# Side-chain requirements of a nanobody designed against a DUF1844 protein

The target was a DUF1844 domain-containing protein from a candidate division Zixibacteria bacterium, with the sequence: MAEEGKEQNISSLYLGLVMSLEASAMQSMGKMMNPLTGKTEKNLQQAQMTIDMLDMIEKKTTGNLTPDEEKLTKRILYQLRMNYLDEINAEKASKAEHKQEESTTAKEDTKKDDKSAEKESPDNPQNQ

The starting binder was a 112-residue nanobody (VHH): EVQLVESGGGLVQAGGSLRLSCVASGISVEDAFMAWYRQPPGNERDWVATISEERIVYADSVKGRFTVSRDNAKNTLYLQMNSLEPEDTATYYCWDFDSNIWGQGTLVTVSS

Structure prediction before any mutation:
Amino acid sequence: MAEEGKEQNISSLYLGLVMSLEASAMQSMGKMMNPLTGKTEKNLQQAQMTIDMLDMIEKKTTGNLTPDEEKLTKRILYQLRMNYLDEINAEKASKAEHKQEESTTAKEDTKKDDKSAEKESPDNPQNQ
Amino acid sequence: EVQLVESGGGLVQAGGSLRLSCVASGISVEDAFMAWYRQPPGNERDWVATISEERIVYADSVKGRFTVSRDNAKNTLYLQMNSLEPEDTATYYCWDFDSNIWGQGTLVTVSS
Repeated sequence: MAEEGKEQNISSLYLGLVMSLEASAMQSMGKMMNPLTGKTEKNLQQAQMTIDMLDMIEKKTTGNLTPDEEKLTKRILYQLRMNYLDEINAEKASKAEHKQEESTTAKEDTKKDDKSAEKESPDNPQNQ
Repeated sequence: EVQLVESGGGLVQAGGSLRLSCVASGISVEDAFMAWYRQPPGNERDWVATISEERIVYADSVKGRFTVSRDNAKNTLYLQMNSLEPEDTATYYCWDFDSNIWGQGTLVTVSS
């Protein structure tokens, strides 16, 4: 059996696995349409789980990936982590809107807004 | 050709702060896609934070406590670590995407 080039086969399977996990995470974050429902739907807990799987794969494969595989894996994780951060921030903003809808407390937000703006507004680099 | 040198590690009590430096040569940190990783004793290397020209993202375990920044004049990437916990004990590495070069690491020990 000619086994030369099996590193290429494993690389193809590896890249296929990592890219399919990327697509799954993007779908869970509402960044890709679910082809079965025709809708974009979010499940951020599922997205986090998929990102955690890729993180585990990166850890377990340390020292065993080609340079191109390593860079691709790290790039994919960076992109997923950025998108996840955006979705978490958007969820926080949506929850703040729902609290404002409670009609009995609607007009006390000015004090909270001052406090929040003063806390974060000094252009701190926390980009979190 | 590309070289990354971490420094600033040491022994610190829980609740304390440290700032790590990663001095780069052969690349500019200004536009670089770089990351911080850490390796706890006897454990696998964990991702800490990644910075690109646009954004910084952090691991959940360090959000709100750690901050990455750049000093372009010194060609240095920083990791400001606040509210340190014993679980933050590790050797900290910086990494550059384009060169795929790691620094030698700097040890941080957080005592209770």

Residues are numbered sequentially along each chain, without an antibody numbering scheme. All structures and effects on binding were computed, and none was tested experimentally.

The site was a largely helical surface. Target Tyr78 lay against Phe33 of the binder's CDR1 and Thr50, Ser52 and Val57 of CDR2, while CDR3 met target Glu70, Lys71, Lys74 and Arg75. On the flanks, binder Glu44, Asp46 and Arg55 formed salt bridges with target Lys60, Lys59 and Asp86, respectively. Each trial mutated the working design, meaning the best sequence so far, and was compared with it.

## 1. Asn100Gly

When Asn100Gly was introduced into CDR3, predicted binding improved. The asparagine had hydrogen-bonded to target Glu70, whereas glycine only grazed target Lys71. Nearby, binder Trp95 gained packing against that lysine and Phe97 shifted from it to target Lys74, although binder Val57 loosened from target Tyr78 and Arg81. Removing the side chain may have let the loop settle more favorably. The mutation entered the working design.

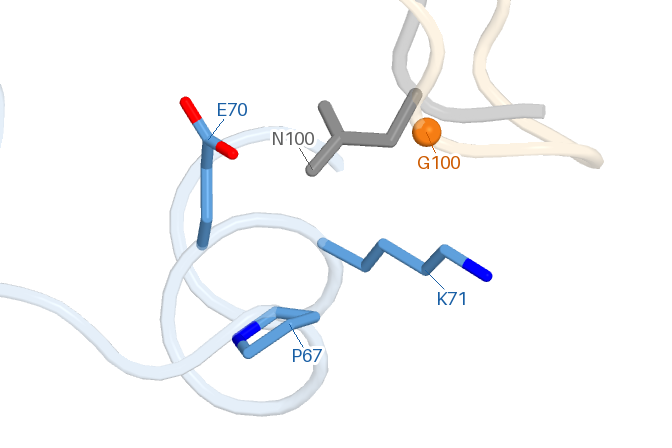
Asn100Gly beside target Pro67, Glu70 and Lys71, with the old residue in gray, the new in orange and the target in blue. Only one of the repeated predictions is pictured each time, with dashes for its possible hydrogen bonds; some don't hold up in repeat predictions, and the text doesn't count them.

## 2. Phe33Lys and Trp95Glu

Phe33Lys in CDR1 with Trp95Glu in CDR3 was predicted to be strongly affinity-reducing. Phe33 had rested on target Tyr78, and Trp95 on target Lys71 and Lys74; the variant could not be placed reliably. Exchanging aromatic surfaces for charges probably removed important packing, though the two effects were not separated.

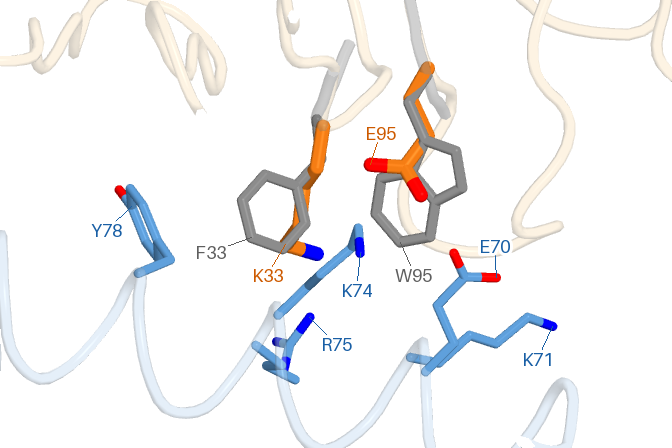
Phe33Lys and Trp95Glu superimposed on the earlier pose, with target Glu70, Lys71, Lys74, Arg75 and Tyr78.

## 3. Phe33Asn

Incorporating Phe33Asn sharply reduced the modeled affinity. Packing against target Tyr78 gave way to a marginal contact with target Arg75, and new packing between binder Val57 and target Met82 did not compensate. This single substitution suggested that a short, polar amide could not replace the ring's broad nonpolar surface.

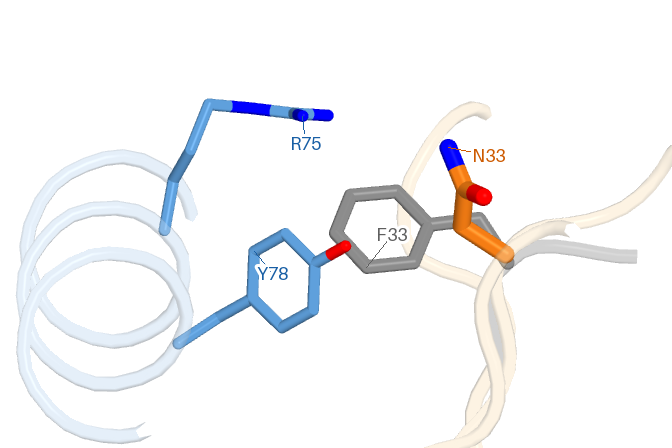
Phe33Asn with target Arg75 and Tyr78.

## 4. Ser52Leu and Glu54Asp

Had the binder taken on Ser52Leu and Glu54Asp in CDR2, the expected result would have been a large loss of binding. Ser52 had packed against and hydrogen-bonded to target Tyr78, while Glu54 had only brushed target Tyr78 and Met82. The variant adopted a different pose, with Leu52 against target Leu72 and Arg75 and with binder Asp54 lacking a stable partner. Neither mutation could be blamed alone.

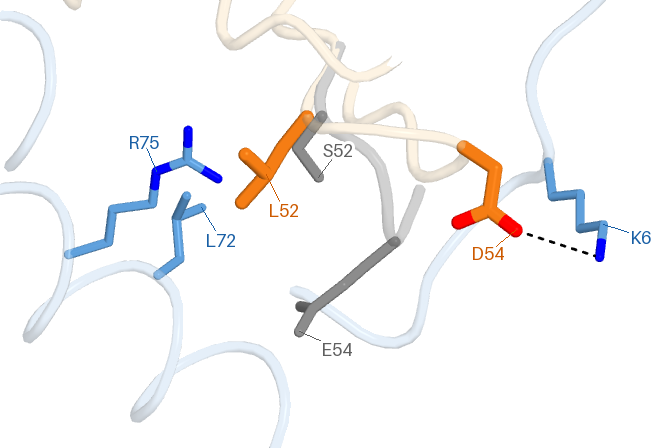
Ser52Leu and Glu54Asp with target Lys6, Leu72 and Arg75, the old binder superimposed on the new pose.

## 5. Gly100Glu

When Gly100Glu was introduced into the working design, predicted binding declined steeply. Glutamate packed against target Lys71, which glycine had scarcely reached, but that lysine lost its packing with binder Trp95 and its backbone hydrogen bond with binder Asp98. Despite its complementary charge, the longer side chain apparently displaced more useful interactions.

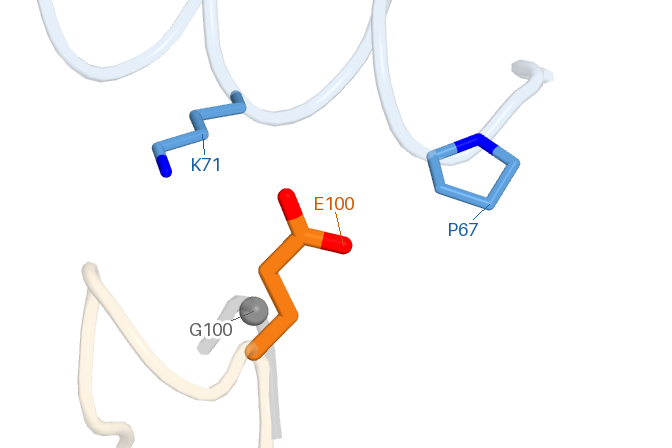
Gly100Glu with target Pro67 and Lys71.

## 6. Phe97Trp

The prediction for Phe97Trp in CDR3 was a severe reduction in affinity. Phenylalanine had lain against target Lys74, but no dependable pose emerged with tryptophan. The larger indole may have been too bulky, although there were no reliable contacts to confirm this.

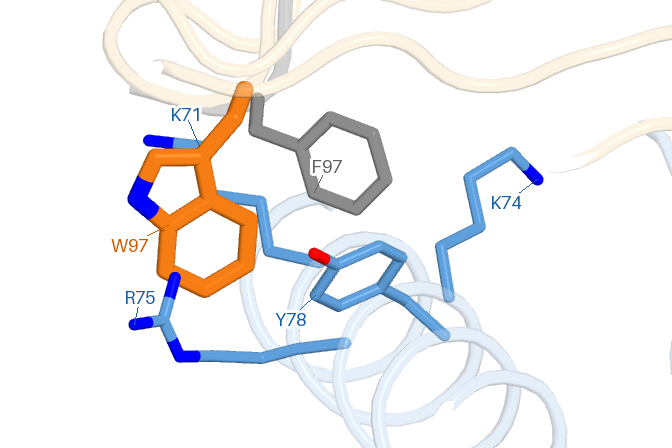
Phe97Trp superimposed on the earlier pose, with target Lys71, Lys74, Arg75 and Tyr78.

## 7. Phe33Ile and Gly100Ile

Incorporating Phe33Ile and Gly100Ile greatly lowered the computed affinity. Phe33 had packed against target Tyr78 and Gly100 had skimmed target Lys71; with both replaced, the binding mode became uncertain. Loss of the ring, added bulk in CDR3, or both could have been responsible.

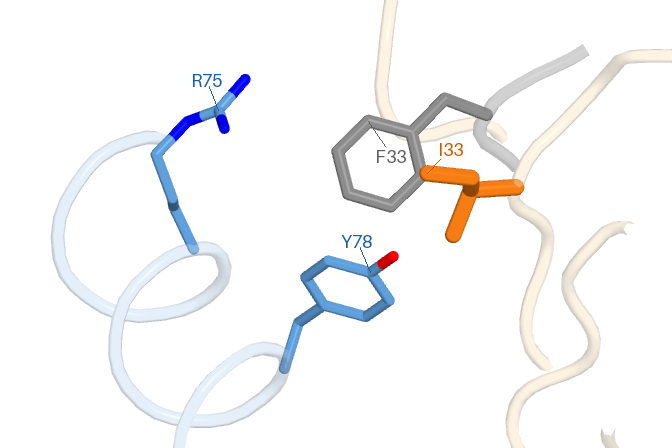
Phe33Ile with target Arg75 and Tyr78.

## 8. Val57Leu

For a binder taking on Val57Leu in CDR2, the predicted result was an improvement in binding. Valine had made only glancing contact with target Tyr78 and Arg81, whereas leucine packed against both and against target Met82. Its extra carbon plausibly supplied the reach to cover this patch. Elsewhere, binder Asp98 gained a salt bridge with target Arg75. Leu57 joined Gly100 in the working design.

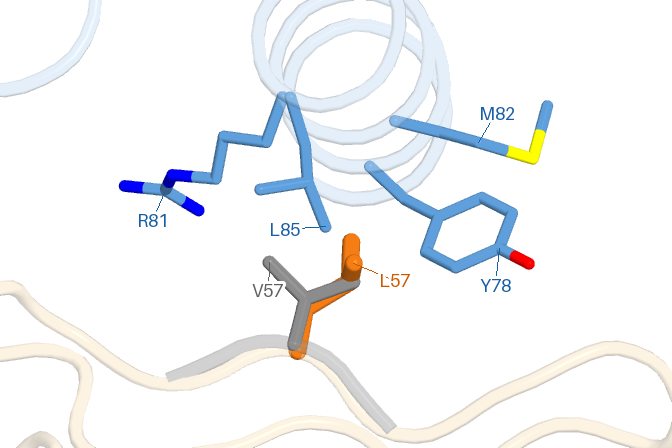
Val57Leu with target Tyr78, Arg81, Met82 and Leu85.

## 9. Phe97Tyr and Gly100Ala

When Phe97Tyr and Gly100Ala were introduced together, modeled binding improved. Tyrosine preserved the phenylalanine's packing against target Lys74 and Arg75, and alanine lightly touched target Pro67 and Lys71. Binder Trp95 exchanged its contact with target Lys71 for one with Glu70. These modest additions may have refined the fit of CDR3, but the contacts did not clearly explain the gain or assign it to either mutation. Both were carried forward.

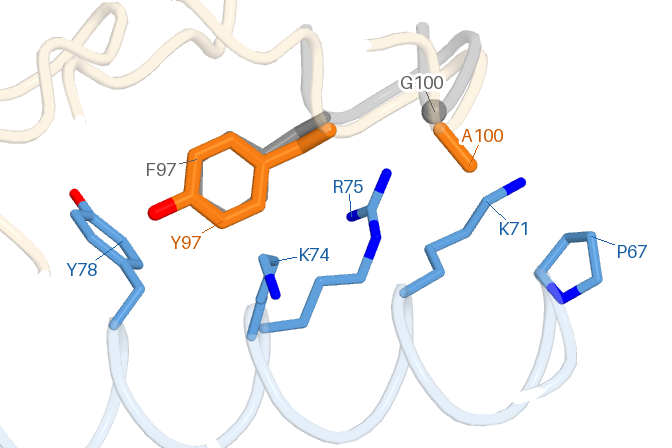
Phe97Tyr and Gly100Ala with target Pro67, Lys71, Lys74, Arg75 and Tyr78.

## 10. Phe33Asp and Ser52Asn

Phe33Asp with Ser52Asn was predicted to be affinity-reducing. Where phenylalanine had packed against target Arg75 and Tyr78, aspartate formed a salt bridge with the former and both hydrogen-bonded to and packed against the latter. Binder Asn52 kept the serine's hydrogen bond to that tyrosine but not its packing. Among other shifts, binder Leu57 traded target Tyr78 for Leu85, and binder Tyr97 traded target Arg75 for Tyr78. The new polar bonds may not have repaid the cost of desolvation and altered packing.

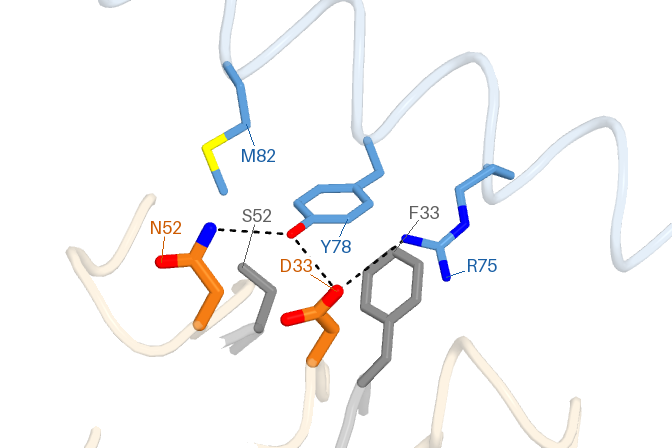
Phe33Asp and Ser52Asn with target Arg75, Tyr78 and Met82.

## 11. Asp98Asn

Incorporating Asp98Asn in CDR3 drastically reduced the expected affinity. Aspartate had provided a backbone hydrogen bond to target Lys71 and a salt bridge with target Arg75, and the variant had no well-defined pose. Since asparagine is similar in size but neutral, the negative charge was probably what mattered.

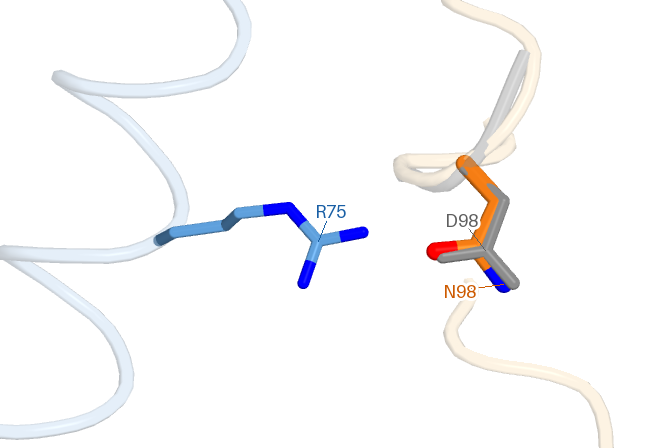
Asp98Asn superimposed on the earlier pose, with target Arg75.

## 12. Tyr97Lys

Had the binder taken on Tyr97Lys, the predicted result would have been a major loss of binding. The ring had lain against target Lys74 and Arg75, and no convincing complex was obtained with lysine. A positive charge beside these basic residues likely added repulsion to the loss of aromatic packing.

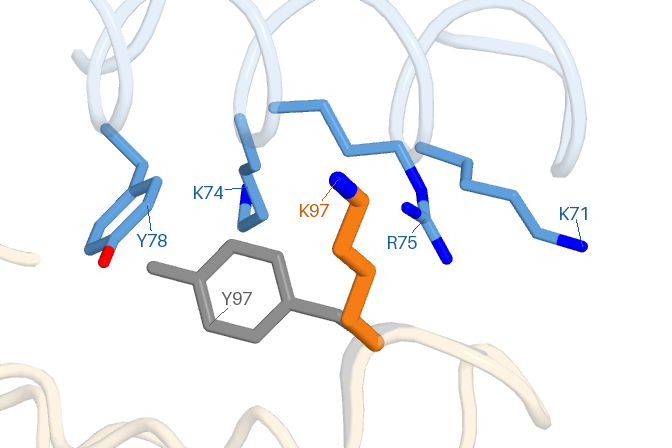
Tyr97Lys superimposed on the earlier pose, with target Lys71, Lys74, Arg75 and Tyr78.

## 13. Ser52Asn and Asp98Ser

When Ser52Asn and Asp98Ser were introduced, computed binding fell sharply. Ser52 had engaged target Tyr78, and Asp98 target Lys71 and Arg75, but the variant's placement was unresolved. The result was consistent with a need for the charge at binder position 98, although Asn52 may have contributed.

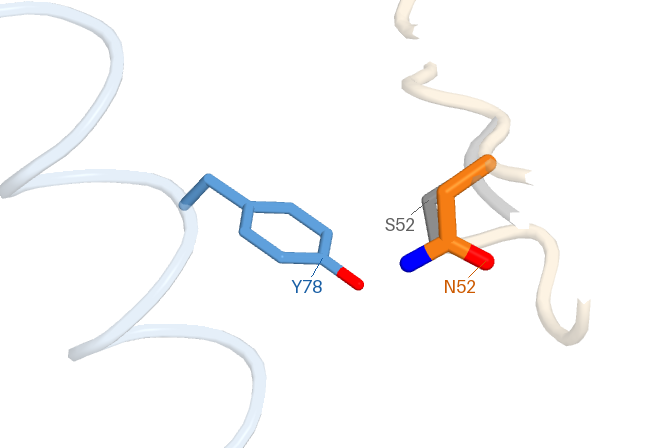
Ser52Asn superimposed on the earlier pose, with target Tyr78.

## 14. Leu57Trp and Tyr97His

The prediction for Leu57Trp with Tyr97His was a steep drop in affinity. The pose changed: binder residue 57 left target Tyr78, Arg81 and Met82 for Leu15 and Leu72. Binder residue 97 left target Lys74 and Arg75 for Glu22, Ile76 and Gln79, hydrogen-bonding to the glutamate. An oversized tryptophan or a smaller, more polar histidine could have disfavored the original arrangement.

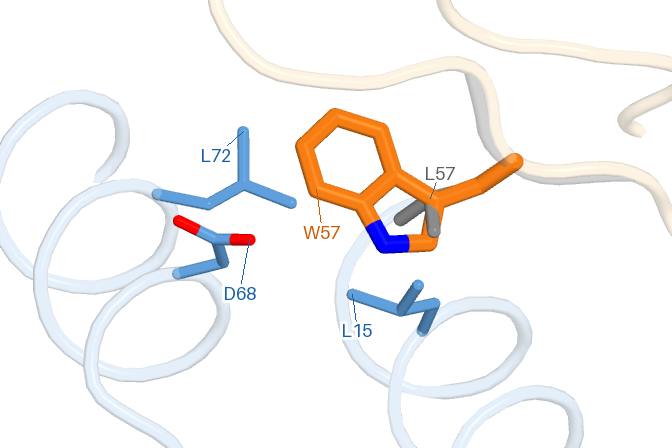
Leu57Trp with target Leu15, Asp68 and Leu72, the old binder superimposed on the new pose.

## 15. Glu54Gly and Asp98Gly

Incorporating Glu54Gly and Asp98Gly severely weakened the predicted affinity. No trustworthy pose remained. Binder Glu54 had been peripheral to target Tyr78 and Met82, so loss of the Asp98 salt bridge with target Arg75 was the likelier cause, perhaps compounded by more flexible loops.

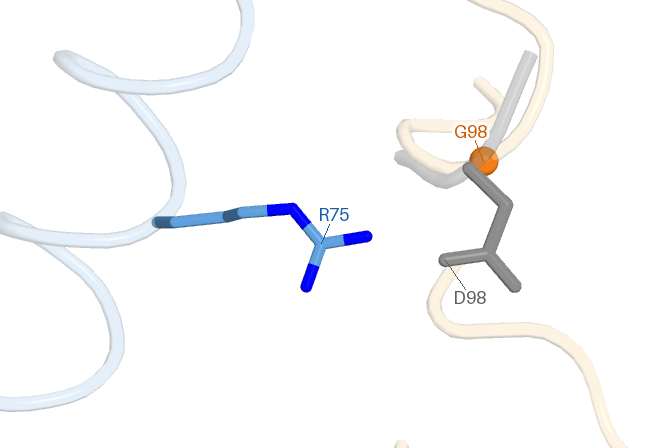
Asp98Gly superimposed on the earlier pose, with target Arg75.

## 16. Ser52Lys

For a binder taking on Ser52Lys, the expected result was essentially no change in binding. Lysine retained the packing against target Tyr78 without the serine's hydrogen bond, and binder Asp46 came close to the like-charged target Asp55. The hydrogen bond therefore appeared dispensable. The working design kept serine.

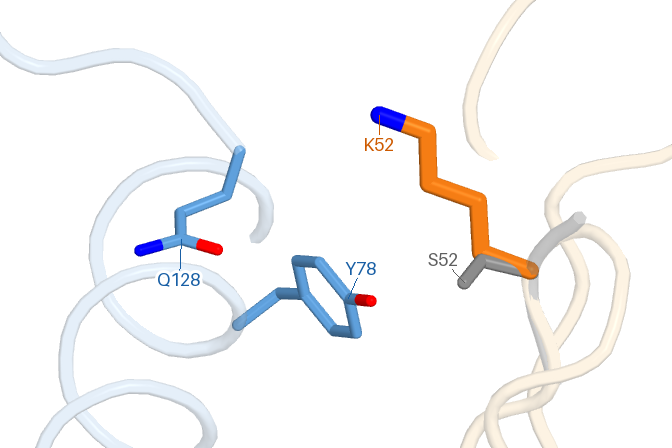
Ser52Lys with target Tyr78 and Gln128, the old binder superimposed on the new pose.

## The resulting design and the target's preferences

The best design came from trial 9 and differed from the start by Val57Leu, Phe97Tyr and Asn100Ala. It had a confidently modeled interface and was predicted to bind far better than the starting nanobody.

Its sequence was: EVQLVESGGGLVQAGGSLRLSCVASGISVEDAFMAWYRQPPGNERDWVATISEERILYADSVKGRFTVSRDNAKNTLYLQMNSLEPEDTATYYCWDYDSAIWGQGTLVTVSS

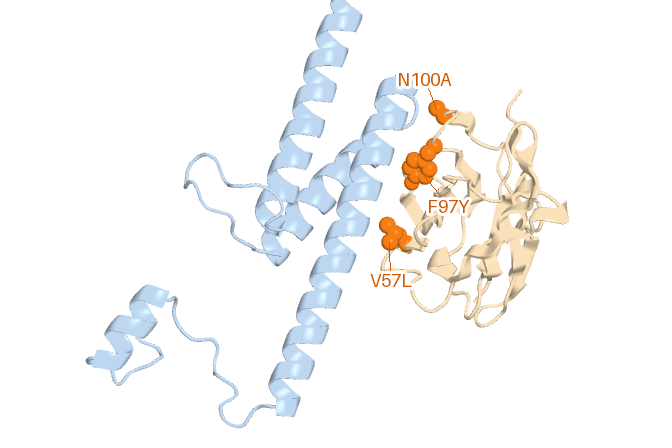
The final complex, with the target in pale blue, the binder in pale orange and side chains that differ from the start as orange spheres.

Around target Tyr78, the predictions favored nonpolar packing from phenylalanine at binder position 33 and leucine at 57, while position 52 accepted serine or lysine. Against target Lys71, Lys74 and Arg75, they favored a CDR3 with phenylalanine or tyrosine at 97, negatively charged aspartate at 98 and a small glycine or alanine at 100. Binder Tyr37, Trp47, Thr50, Trp95 and Trp102 supplied further packing, and Glu44, Asp46 and Arg55 the flanking salt bridges, although none of these was mutated alone.

The predictions argued against removing the ring at binder position 33, placing tryptophan or lysine at 97, neutralizing 98, or putting a large side chain at 100. The favored mutations were modest in size and preserved the existing pose.